Shaping an antibody Fv against a bacterial CsbD family protein

The site on this bacterial CsbD family protein poses a problem of solvation. It is mostly helical and crowded with charge, with a run of aspartates and glutamates lying beside lysines, an arginine and a little nonpolar surface. An antibody that covers those charged groups has to make up for the water it displaces.

Target sequence: MNWDQIEGRWKQMRGHVKREWGRLTDDDLDEIEGQQEKLVGLVQEAYGVKREEADRQVRNWFDRL

Starting Fv: VH: EVKLVESGGGLVKPGGSLKLSCTASGIILSKFSMSWVRQIPEKRLEWVASIYRLGKIKYPDSVKGRFTISRDNVRNILYLQMSSLRSEDTALYYCARNEQFDYWGQGTLVTVSS VL: DIVMTQAAFSNPVTLGTSASISCRSTKSLLNSDGNNNLYWYLQKPGQSPQLLIYQASNRYSGVPDRFSSSGSGTDFTLRISRVEAEDVGVYYCAQSDLGIYTFGGGTKLEIK

Predicted complex (target, then binder):
């Protein structure tokens, strides 16, 4: 699966993201809309981590799909 | 205590413009998604704009291209710039905190009439 | 857009009895996370709306436990047990679908 496929299936995929990052709100998921850069940014904001760590978490999650 | 206060409403002719403000205290607006919601008295509530934490903006088709939501993070103020106003835009305009709309202001009345 | 439908009036109720308010959507509100993105608000006379229920079944902080909500998918019911005079007002349901919000037309609760 690639990020274009996640974006096209965002309504189905957003529940997986919310389960992985429980601090993300439904508003955050609405802002992300399946876009990797938005997910990284909101993980960074919600968890107070550096961008590199947020990016690593997102890549690890993506690889487990 | 969270408080939202709308202002800038008034009487305007069709085709005219207004800019609404929502001043906030007790919360930092840039940490939340925020919306404008309008109401014709004793009638349906209608969502008209949202701005998200990282700056994404959404509108319903009824106002898209005519209304612009924005935020001043330094002054902690949410704005709604309205243009090309129509009589059907006459309503009480609230600002509210997404996603639950758990905080609302008192509203500011916009009347669009000849 | 998802249309939310409510009857404009509830049957008038006697203080201390129960009331039910129905809300129907044109599409399922059940999200992939297992929650229904349905909300209930009360607008008391002369006031702004106030949140009662979020995600179809969760009472907002400070809302009495005599308010409850049930349903899933397209049909939802707000139940008010032991109705009090302060419960008078218009009850709105609302939904969010990918950040697009729509509200029901509101149901006015009347006391006999």
């Amino acid at each position: 699966m690639n990020w274009d496929q996640i974006e096209g299936r965002w309504k189905q995929m957003r529940g997986h993201v919310k389960r992985e990052w429980g601090r993300l709100t439904d508003d955050d998921l609405d802002e992300i809309e399946g876009q990797q850069e938005k997910l990284v940014g909101l993980v960074q904001e919600a968890y107070g981590v550096k961008r590199e760590e947020a990016d690593r978490q997102v890549r690890n999650w993506f690889d487990r799909l | 205590e969270v408080k939202l206060v709308e202002s800038g409403g008034g009487l305007v002719k069709p085709g005219g413009s207004l800019k609404l403000s929502c001043t906030a205290s007790g919360i930092i607006l840039s940490k939340f998604s925020m919306s404008w919601v309008r109401q014709i008295p004793e009638k349906r509530l209608e969502w008209v704009a949202s701005i998200y934490r990282l700056g994404k903006i959404k509108y319903p088709d009824s106002v898209k291209g005519r209304f612009t939501i924005s935020r001043d993070n330094v002054r902690n103020i949410l704005y709604l710039q309205m243009s090309s106003l129509r009589s059907e835009d006459t309503a009480l305009y609230y600002c509210a905190r997404n996603e639950q709309f758990d905080y609302w202001g008192q509203g500011t009345l916009v009347t669009v009439s000849s | 857009d998802i249309v939310m439908t409510q009857a404009a009036f509830s049957n008038p109720v006697t203080l201390g009895t129960s009331a039910s308010i129905s809300c129907r959507s044109t599409k399922s509100l059940l999200n992939s996370d297992g929650n229904n993105n349905l909300y209930w608000y009360l607008q008391k006379p002369g006031q702004s709306p106030q949140l009662l229920i979020y995600q179809a079944s969760n009472r907002y902080s400070g809302v009495p436990d005599r308010f409850s909500s049930s349903g899933s998918g397209t049909d939802f019911t707000l139940r008010i047990s032991r109705v009090e005079a302060e419960d008078v007002g218009v009850y709105y349901c609302a939904q969010s679908d990918l950040g697009i919000y729509t509200f029901g037309g509101g149901t006015k609760l009347e006391i006999k």

All structures and binding outcomes here come from computation, not measurement. H: and L: mark the antibody's heavy and light chains, and unprefixed residues belong to the target. Numbering runs sequentially along each chain. Every step modifies the best design so far and is compared with it.

1. L:K27→W, in CDR-L1, is predicted to impair binding. The lysine sits near K11, an apparently unfavorable pairing of positive charges, but the tryptophan that relieves it finds no lasting contact with the target. The contacts do not explain the loss. The starting design stays.

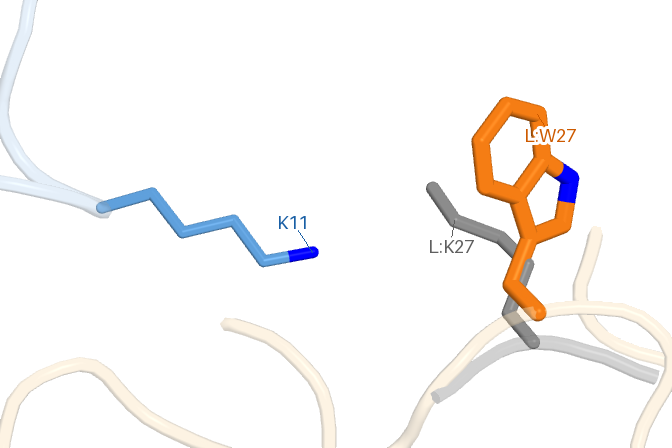
L:K27→W beside K11, with the old side chain in gray, the new one in orange and target residues in blue. Here and below, any dashes link polar atoms that lie close in one sampled model; the text goes by what most predictions agree on, which may be fewer bonds.

2. With L:L98→M, in CDR-L3, predicted affinity increases. Leucine only grazes W10, K11, R14 and D30, whereas methionine settles against W10, K11 and R14. A flexible, unbranched side chain plausibly suits this surface of an indole ring and the aliphatic stems of basic residues. Although H:K56 stops packing against E33, the change is carried forward.

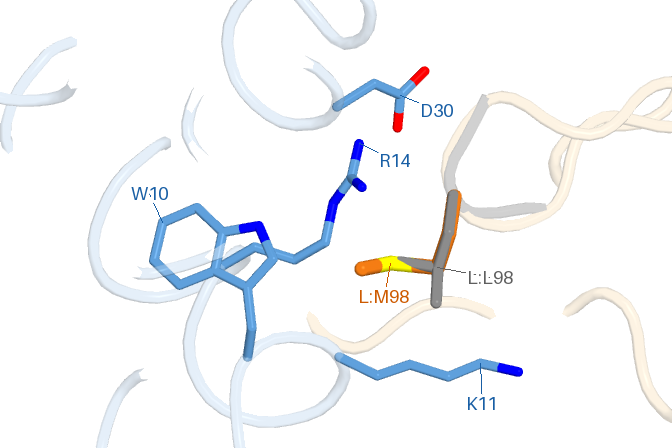
L:L98→M with W10, K11, R14 and D30.

3. H:N98→L + L:N37→F leaves predicted binding essentially unchanged. In CDR-H3, leucine lies against D27 as asparagine did, and in CDR-L1, phenylalanine makes fuller contact with D26. Meanwhile H:E99 loses its packing and charge repulsion with D26, along with a hydrogen bond to the D27 backbone. Gains and losses may cancel, and neither change is kept.

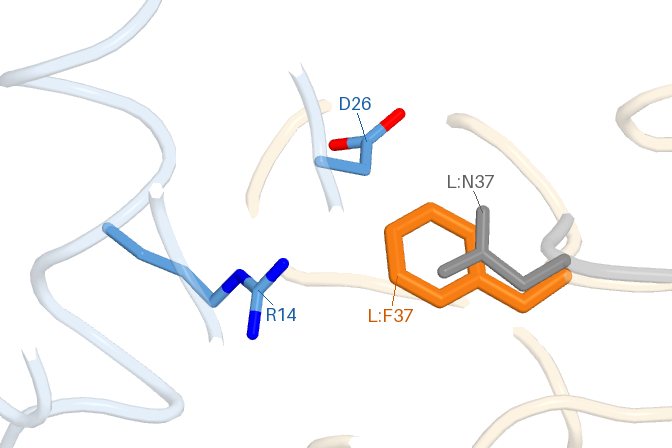
L:N37→F with R14 and D26.

4. The variant H:R53→P + H:E99→Y underperforms in silico. Proline in CDR-H2 gives up the arginine's salt bridge to D28 and its backbone hydrogen bond to E31. Tyrosine in CDR-H3 rests on T25 and D27, removing an acid from acidic surroundings but also the glutamate's hydrogen bonds to the target backbone. H:S33 trades packing for a hydrogen bond to D27, and H:L54 leaves G41. The lost polar contacts probably outweigh the relief, though the blame cannot be divided. Both changes are dropped.

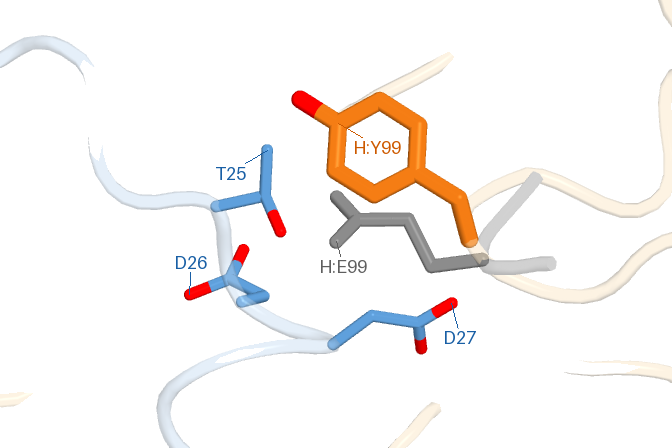
H:E99→Y with T25, D26 and D27.

5. H:K56→S, in CDR-H2, is predicted to improve binding. Lysine forms a salt bridge with E33 but also sits close to the positive K38. Serine gives up that bridge, keeps the backbone hydrogen bond and packing at E31, and adds hydrogen bonds to E31 and K38. Its hydroxyl can both donate and accept, which suits a spot between opposite charges. The loop also seems to seat better, as H:R53 now reaches L42 and H:L54 reaches K38. Despite a lost hydrogen bond from H:E99 to the D27 backbone, this becomes the best design so far.

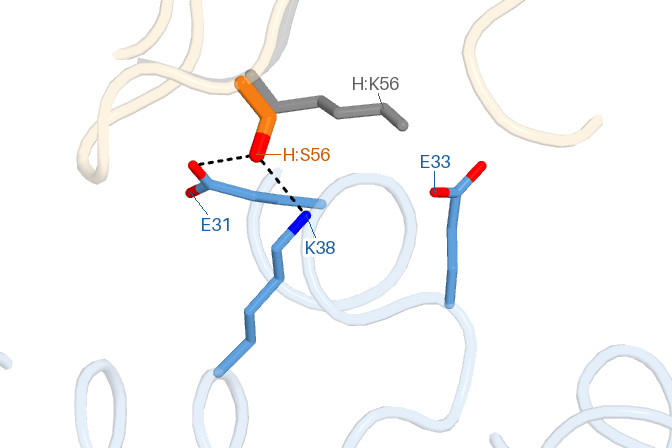
H:K56→S with E31, E33 and K38.

6. Predicted affinity holds steady with L:D33→E, in CDR-L1. The longer acid packs on G15 instead of K18, and H:E99 gains hydrogen bonds to the backbone of D26 and D27. Both the K18 salt bridge and the repulsion from D26 persist, so the charge balance is presumably much the same. Aspartate stays.

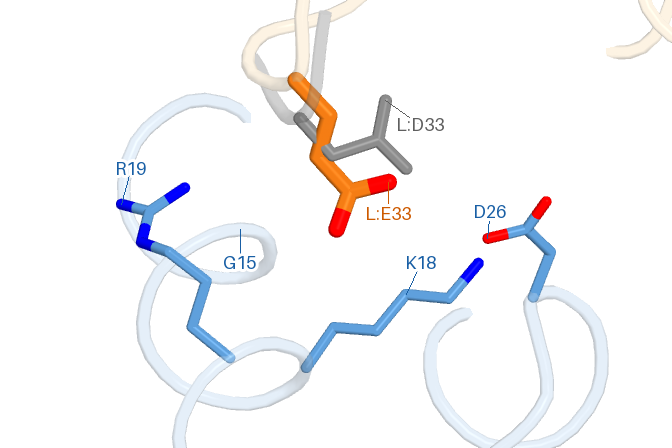
L:D33→E with G15, K18, R19 and D26.

7. The design with L:S96→Y, in CDR-L3, is predicted to bind more weakly. Serine only brushes D30, while tyrosine hydrogen-bonds to D27 and D30, and CDR-H3 gains hydrogen bonds too. However, H:K58 loses its hold on the D30 backbone and E33, and L:S32 comes off Q12. The ring may make room for itself at the expense of more useful contacts. It is not kept.

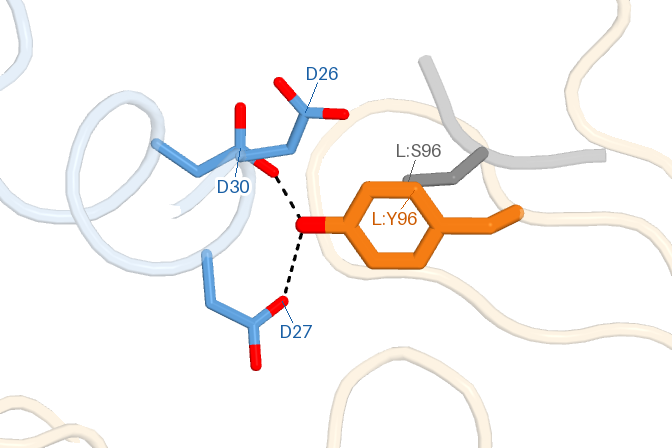
L:S96→Y with D26, D27 and D30.

8. H:S33→L + H:L54→I is predicted to impair binding severely. The new leucine in CDR-H1 still touches D27, and isoleucine in CDR-H2 retains E31, K38 and L42, losing only G41. That is little visible change for so large an effect. Bulk beside D27 or branching close to the CDR-H2 backbone could be responsible, but the pair does not say which. Both are discarded.

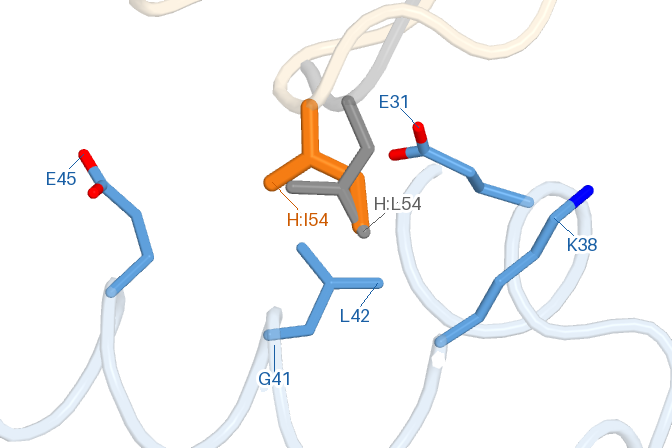
H:L54→I with E31, K38, G41, L42 and E45.

9. Predicted affinity decreases sharply with H:R53→H + H:N98→D. Histidine keeps the backbone hydrogen bond to E31 and finds another with E45, but forfeits the D28 salt bridge and the packing on L42. Aspartate puts a negative charge next to D27, and H:L54 slips off K38 and G41. Removing positive charge and adding negative charge both look costly against this acidic stretch, and neither change is retained.

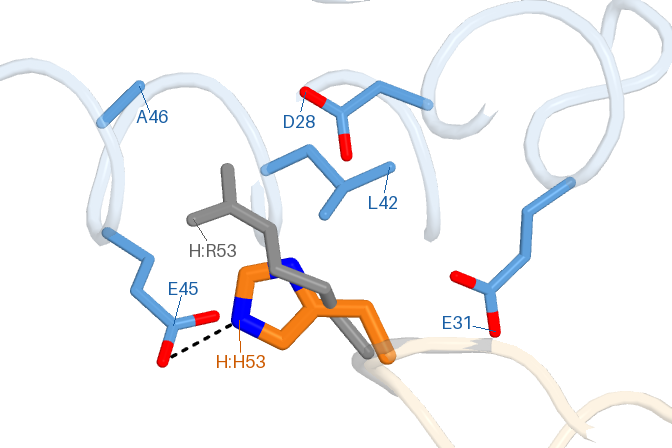
H:R53→H with D28, E31, L42, E45 and A46.

10. H:L54→N underperforms in silico by a wide margin. Leucine lies across E31, K38, G41 and L42, where glycine's lack of a side chain leaves room for a nonpolar group. With asparagine, the complex cannot be modelled reliably, so its contacts are unknown. Since the two residues are similar in size, the loss of hydrophobic character is the likely cause. Leucine remains.

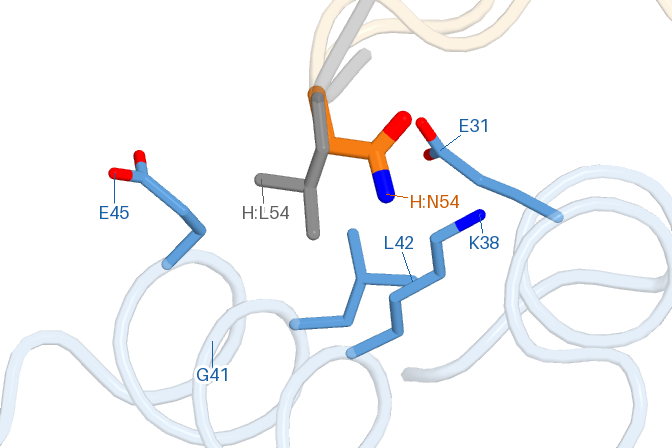
H:L54→N laid onto the earlier design's pose, with E31, K38, G41, L42 and E45.

11. With H:S33→A + L:S32→Y, the antibody is predicted to bind more tightly. Alanine preserves the contact with D27 while staying small. In CDR-L1, tyrosine exchanges serine's hydrogen bonds to the K11 and G15 backbone for packing across K11 and Q12. H:R53 now packs on D28, and L:D33 loses both its K18 salt bridge and its repulsion from D26. An aromatic face over long side chains is a plausible gain, but neither change is tested alone. Both are carried forward.

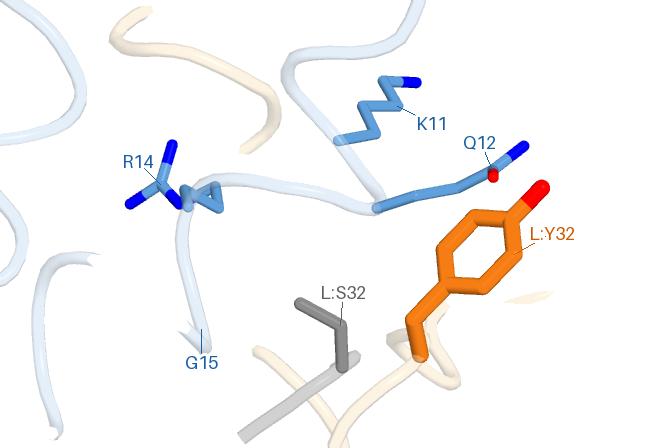
L:S32→Y with K11, Q12, R14 and G15.

12. L:S96→K makes no appreciable difference to predicted binding. Lysine forms salt bridges with D27 and D30, where serine has almost no contact. The cost of desolvating and immobilizing it may consume what those bridges offer. Unlike tyrosine, it leaves the neighboring contacts intact, which could be why it is tolerated. Serine stays.

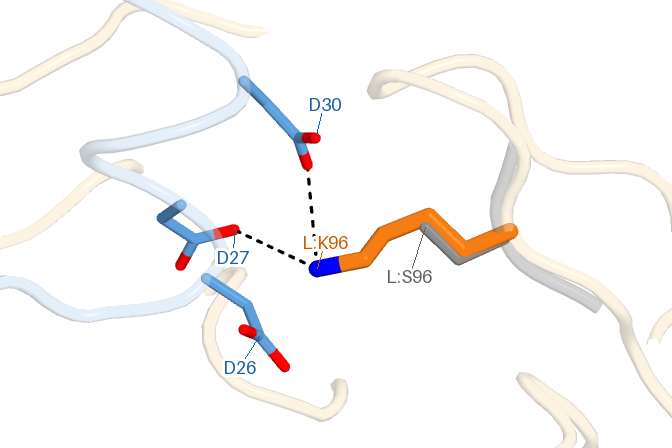
L:S96→K with D26, D27 and D30.

13. The L:M98→Y variant performs about equally well in silico. Tyrosine covers K11 and R14 but not W10, while the salt bridge from L:D97 to K11 and the packing of H:R53 on D28 disappear. Either the ring compensates or those contacts contribute little here. Methionine is retained.

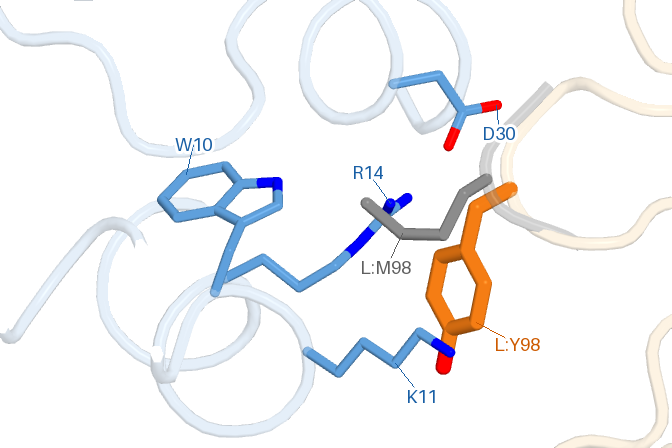
L:M98→Y with W10, K11, R14 and D30.

14. Predicted affinity decreases with H:Y52→L, in CDR-H2. Tyrosine spans D27, D30 and E31, whereas leucine reaches only E31. H:R53 also loses its packing on D28 and H:K58 its hydrogen bond to the D30 backbone, although H:E99 gains one to the D26 backbone. The broad ring appears both to cover the acidic helix and to support its own loop, and it stays.

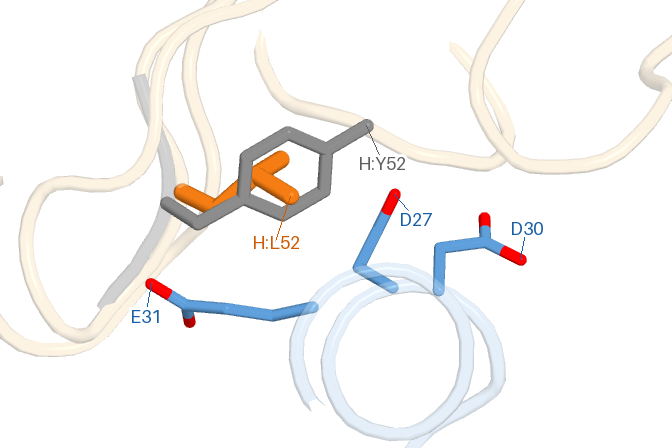
H:Y52→L with D27, D30 and E31.

15. H:Y52→P + L:Y101→F is predicted to weaken binding greatly. No trustworthy arrangement of the complex emerges. Proline removes the ring over D27, D30 and E31 and may distort CDR-H2, while phenylalanine in CDR-L3 lacks the hydroxyl that bonds to D27. Step 14 makes the heavy-chain change suspect, but the hydroxyl's own worth remains unknown. Both tyrosines are kept.

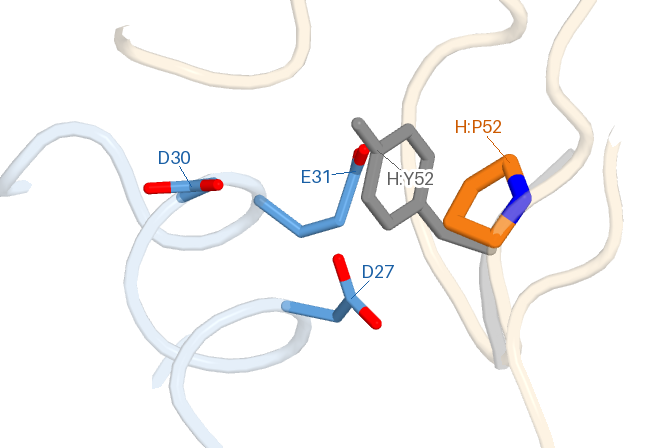
H:Y52→P with D27, D30 and E31.

16. L:M98→L, restoring the original residue, leaves predicted affinity about where it is. Leucine packs on K11 alone, without methionine's reach to W10 and R14. This qualifies step 2, since methionine's advantage is no longer evident. Perhaps L:Y32, now covering the same helix, makes it less important. Methionine stays in the best design so far.

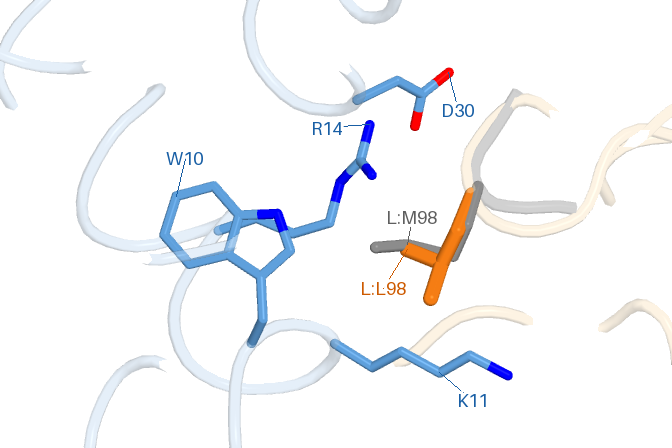
L:M98→L with W10, K11, R14 and D30.

17. H:K58→T, in CDR-H2, underperforms in silico. Lysine hydrogen-bonds to the D30 backbone and pairs with E33. Threonine, short and neutral, maintains no contact with the target, and H:R53 loses its packing on D28. Reach and positive charge seem useful here, consistent with step 7, where the same lysine contacts vanish. The change is dropped.

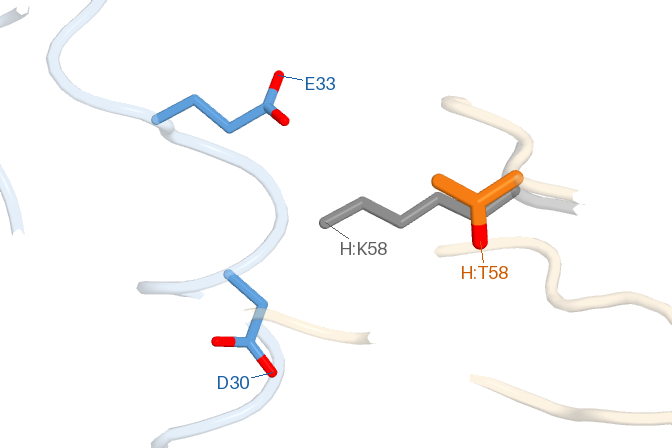
H:K58→T with D30 and E33.

18. The design with H:R53→D + H:L54→R is predicted to bind far more weakly. It has no dependable modelled position on the target. Judging from the earlier geometry, aspartate would face D28 with a like charge, and arginine would bring a positive charge onto the nonpolar patch beside K38. Either could be damaging, and neither is adopted.

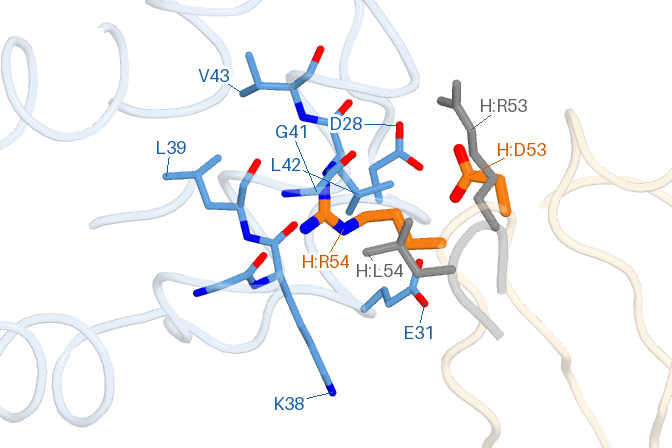
H:R53→D + H:L54→R laid onto the earlier design's pose, with D28, E31, E37, K38, L39, G41, L42 and V43.

The best design overall comes from step 11 and carries H:S33→A + H:K56→S + L:S32→Y + L:L98→M. It is predicted to bind far more tightly than the starting Fv, and its interface is modelled with confidence.

Final Fv: VH: EVKLVESGGGLVKPGGSLKLSCTASGIILSKFAMSWVRQIPEKRLEWVASIYRLGSIKYPDSVKGRFTISRDNVRNILYLQMSSLRSEDTALYYCARNEQFDYWGQGTLVTVSS VL: DIVMTQAAFSNPVTLGTSASISCRSTKSLLNYDGNNNLYWYLQKPGQSPQLLIYQASNRYSGVPDRFSSSGSGTDFTLRISRVEAEDVGVYYCAQSDMGIYTFGGGTKLEIK

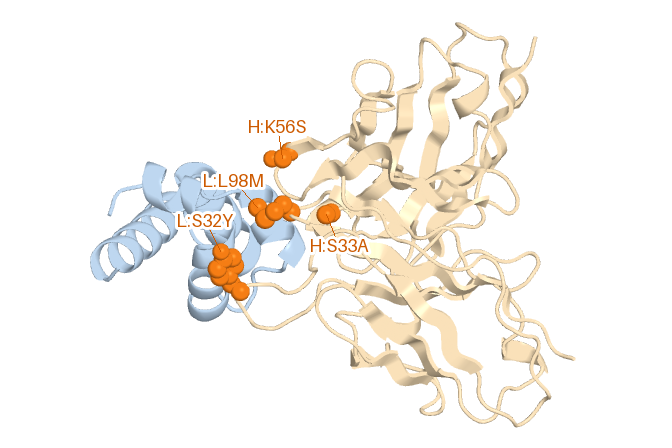
The final complex, with the target in pale blue, the antibody in pale orange and side chains that differ from the start as orange spheres.

The predictions favor a binder whose CDR-H2 fits closely over the acidic stretch from D27 to E33 and the adjacent nonpolar patch. That means an aromatic ring at H:Y52, a hydrophobic side chain at H:L54 over G41 and L42, a small hydroxyl at H:S56 between E31 and K38, and a long positive side chain at H:K58 for D30 and E33. The backbone from H:R53 to H:S56 hydrogen-bonds to E31. Arginine opposite D28 also looks preferred at H:R53, though it is only ever replaced alongside another change.

Around D27, the favored design has a small residue at H:A33 and hydrogen bonds from L:Y101 and the H:E99 backbone, none of them tested in isolation. On the helix bearing W10, K11, Q12 and R14, it packs with L:Y32 and L:M98, the latter position tolerating tyrosine or leucine in the final setting.

The predictions argue against a polar residue in place of H:L54, shortening H:Y52 or H:K58, and a bulky ring at L:S96. With less certainty, they also disfavor new acids facing D27 or D28 and proline in CDR-H2. An extra salt bridge or hydrogen bond is no guarantee of higher predicted affinity on this surface, particularly if making it disturbs the fit of CDR-H2.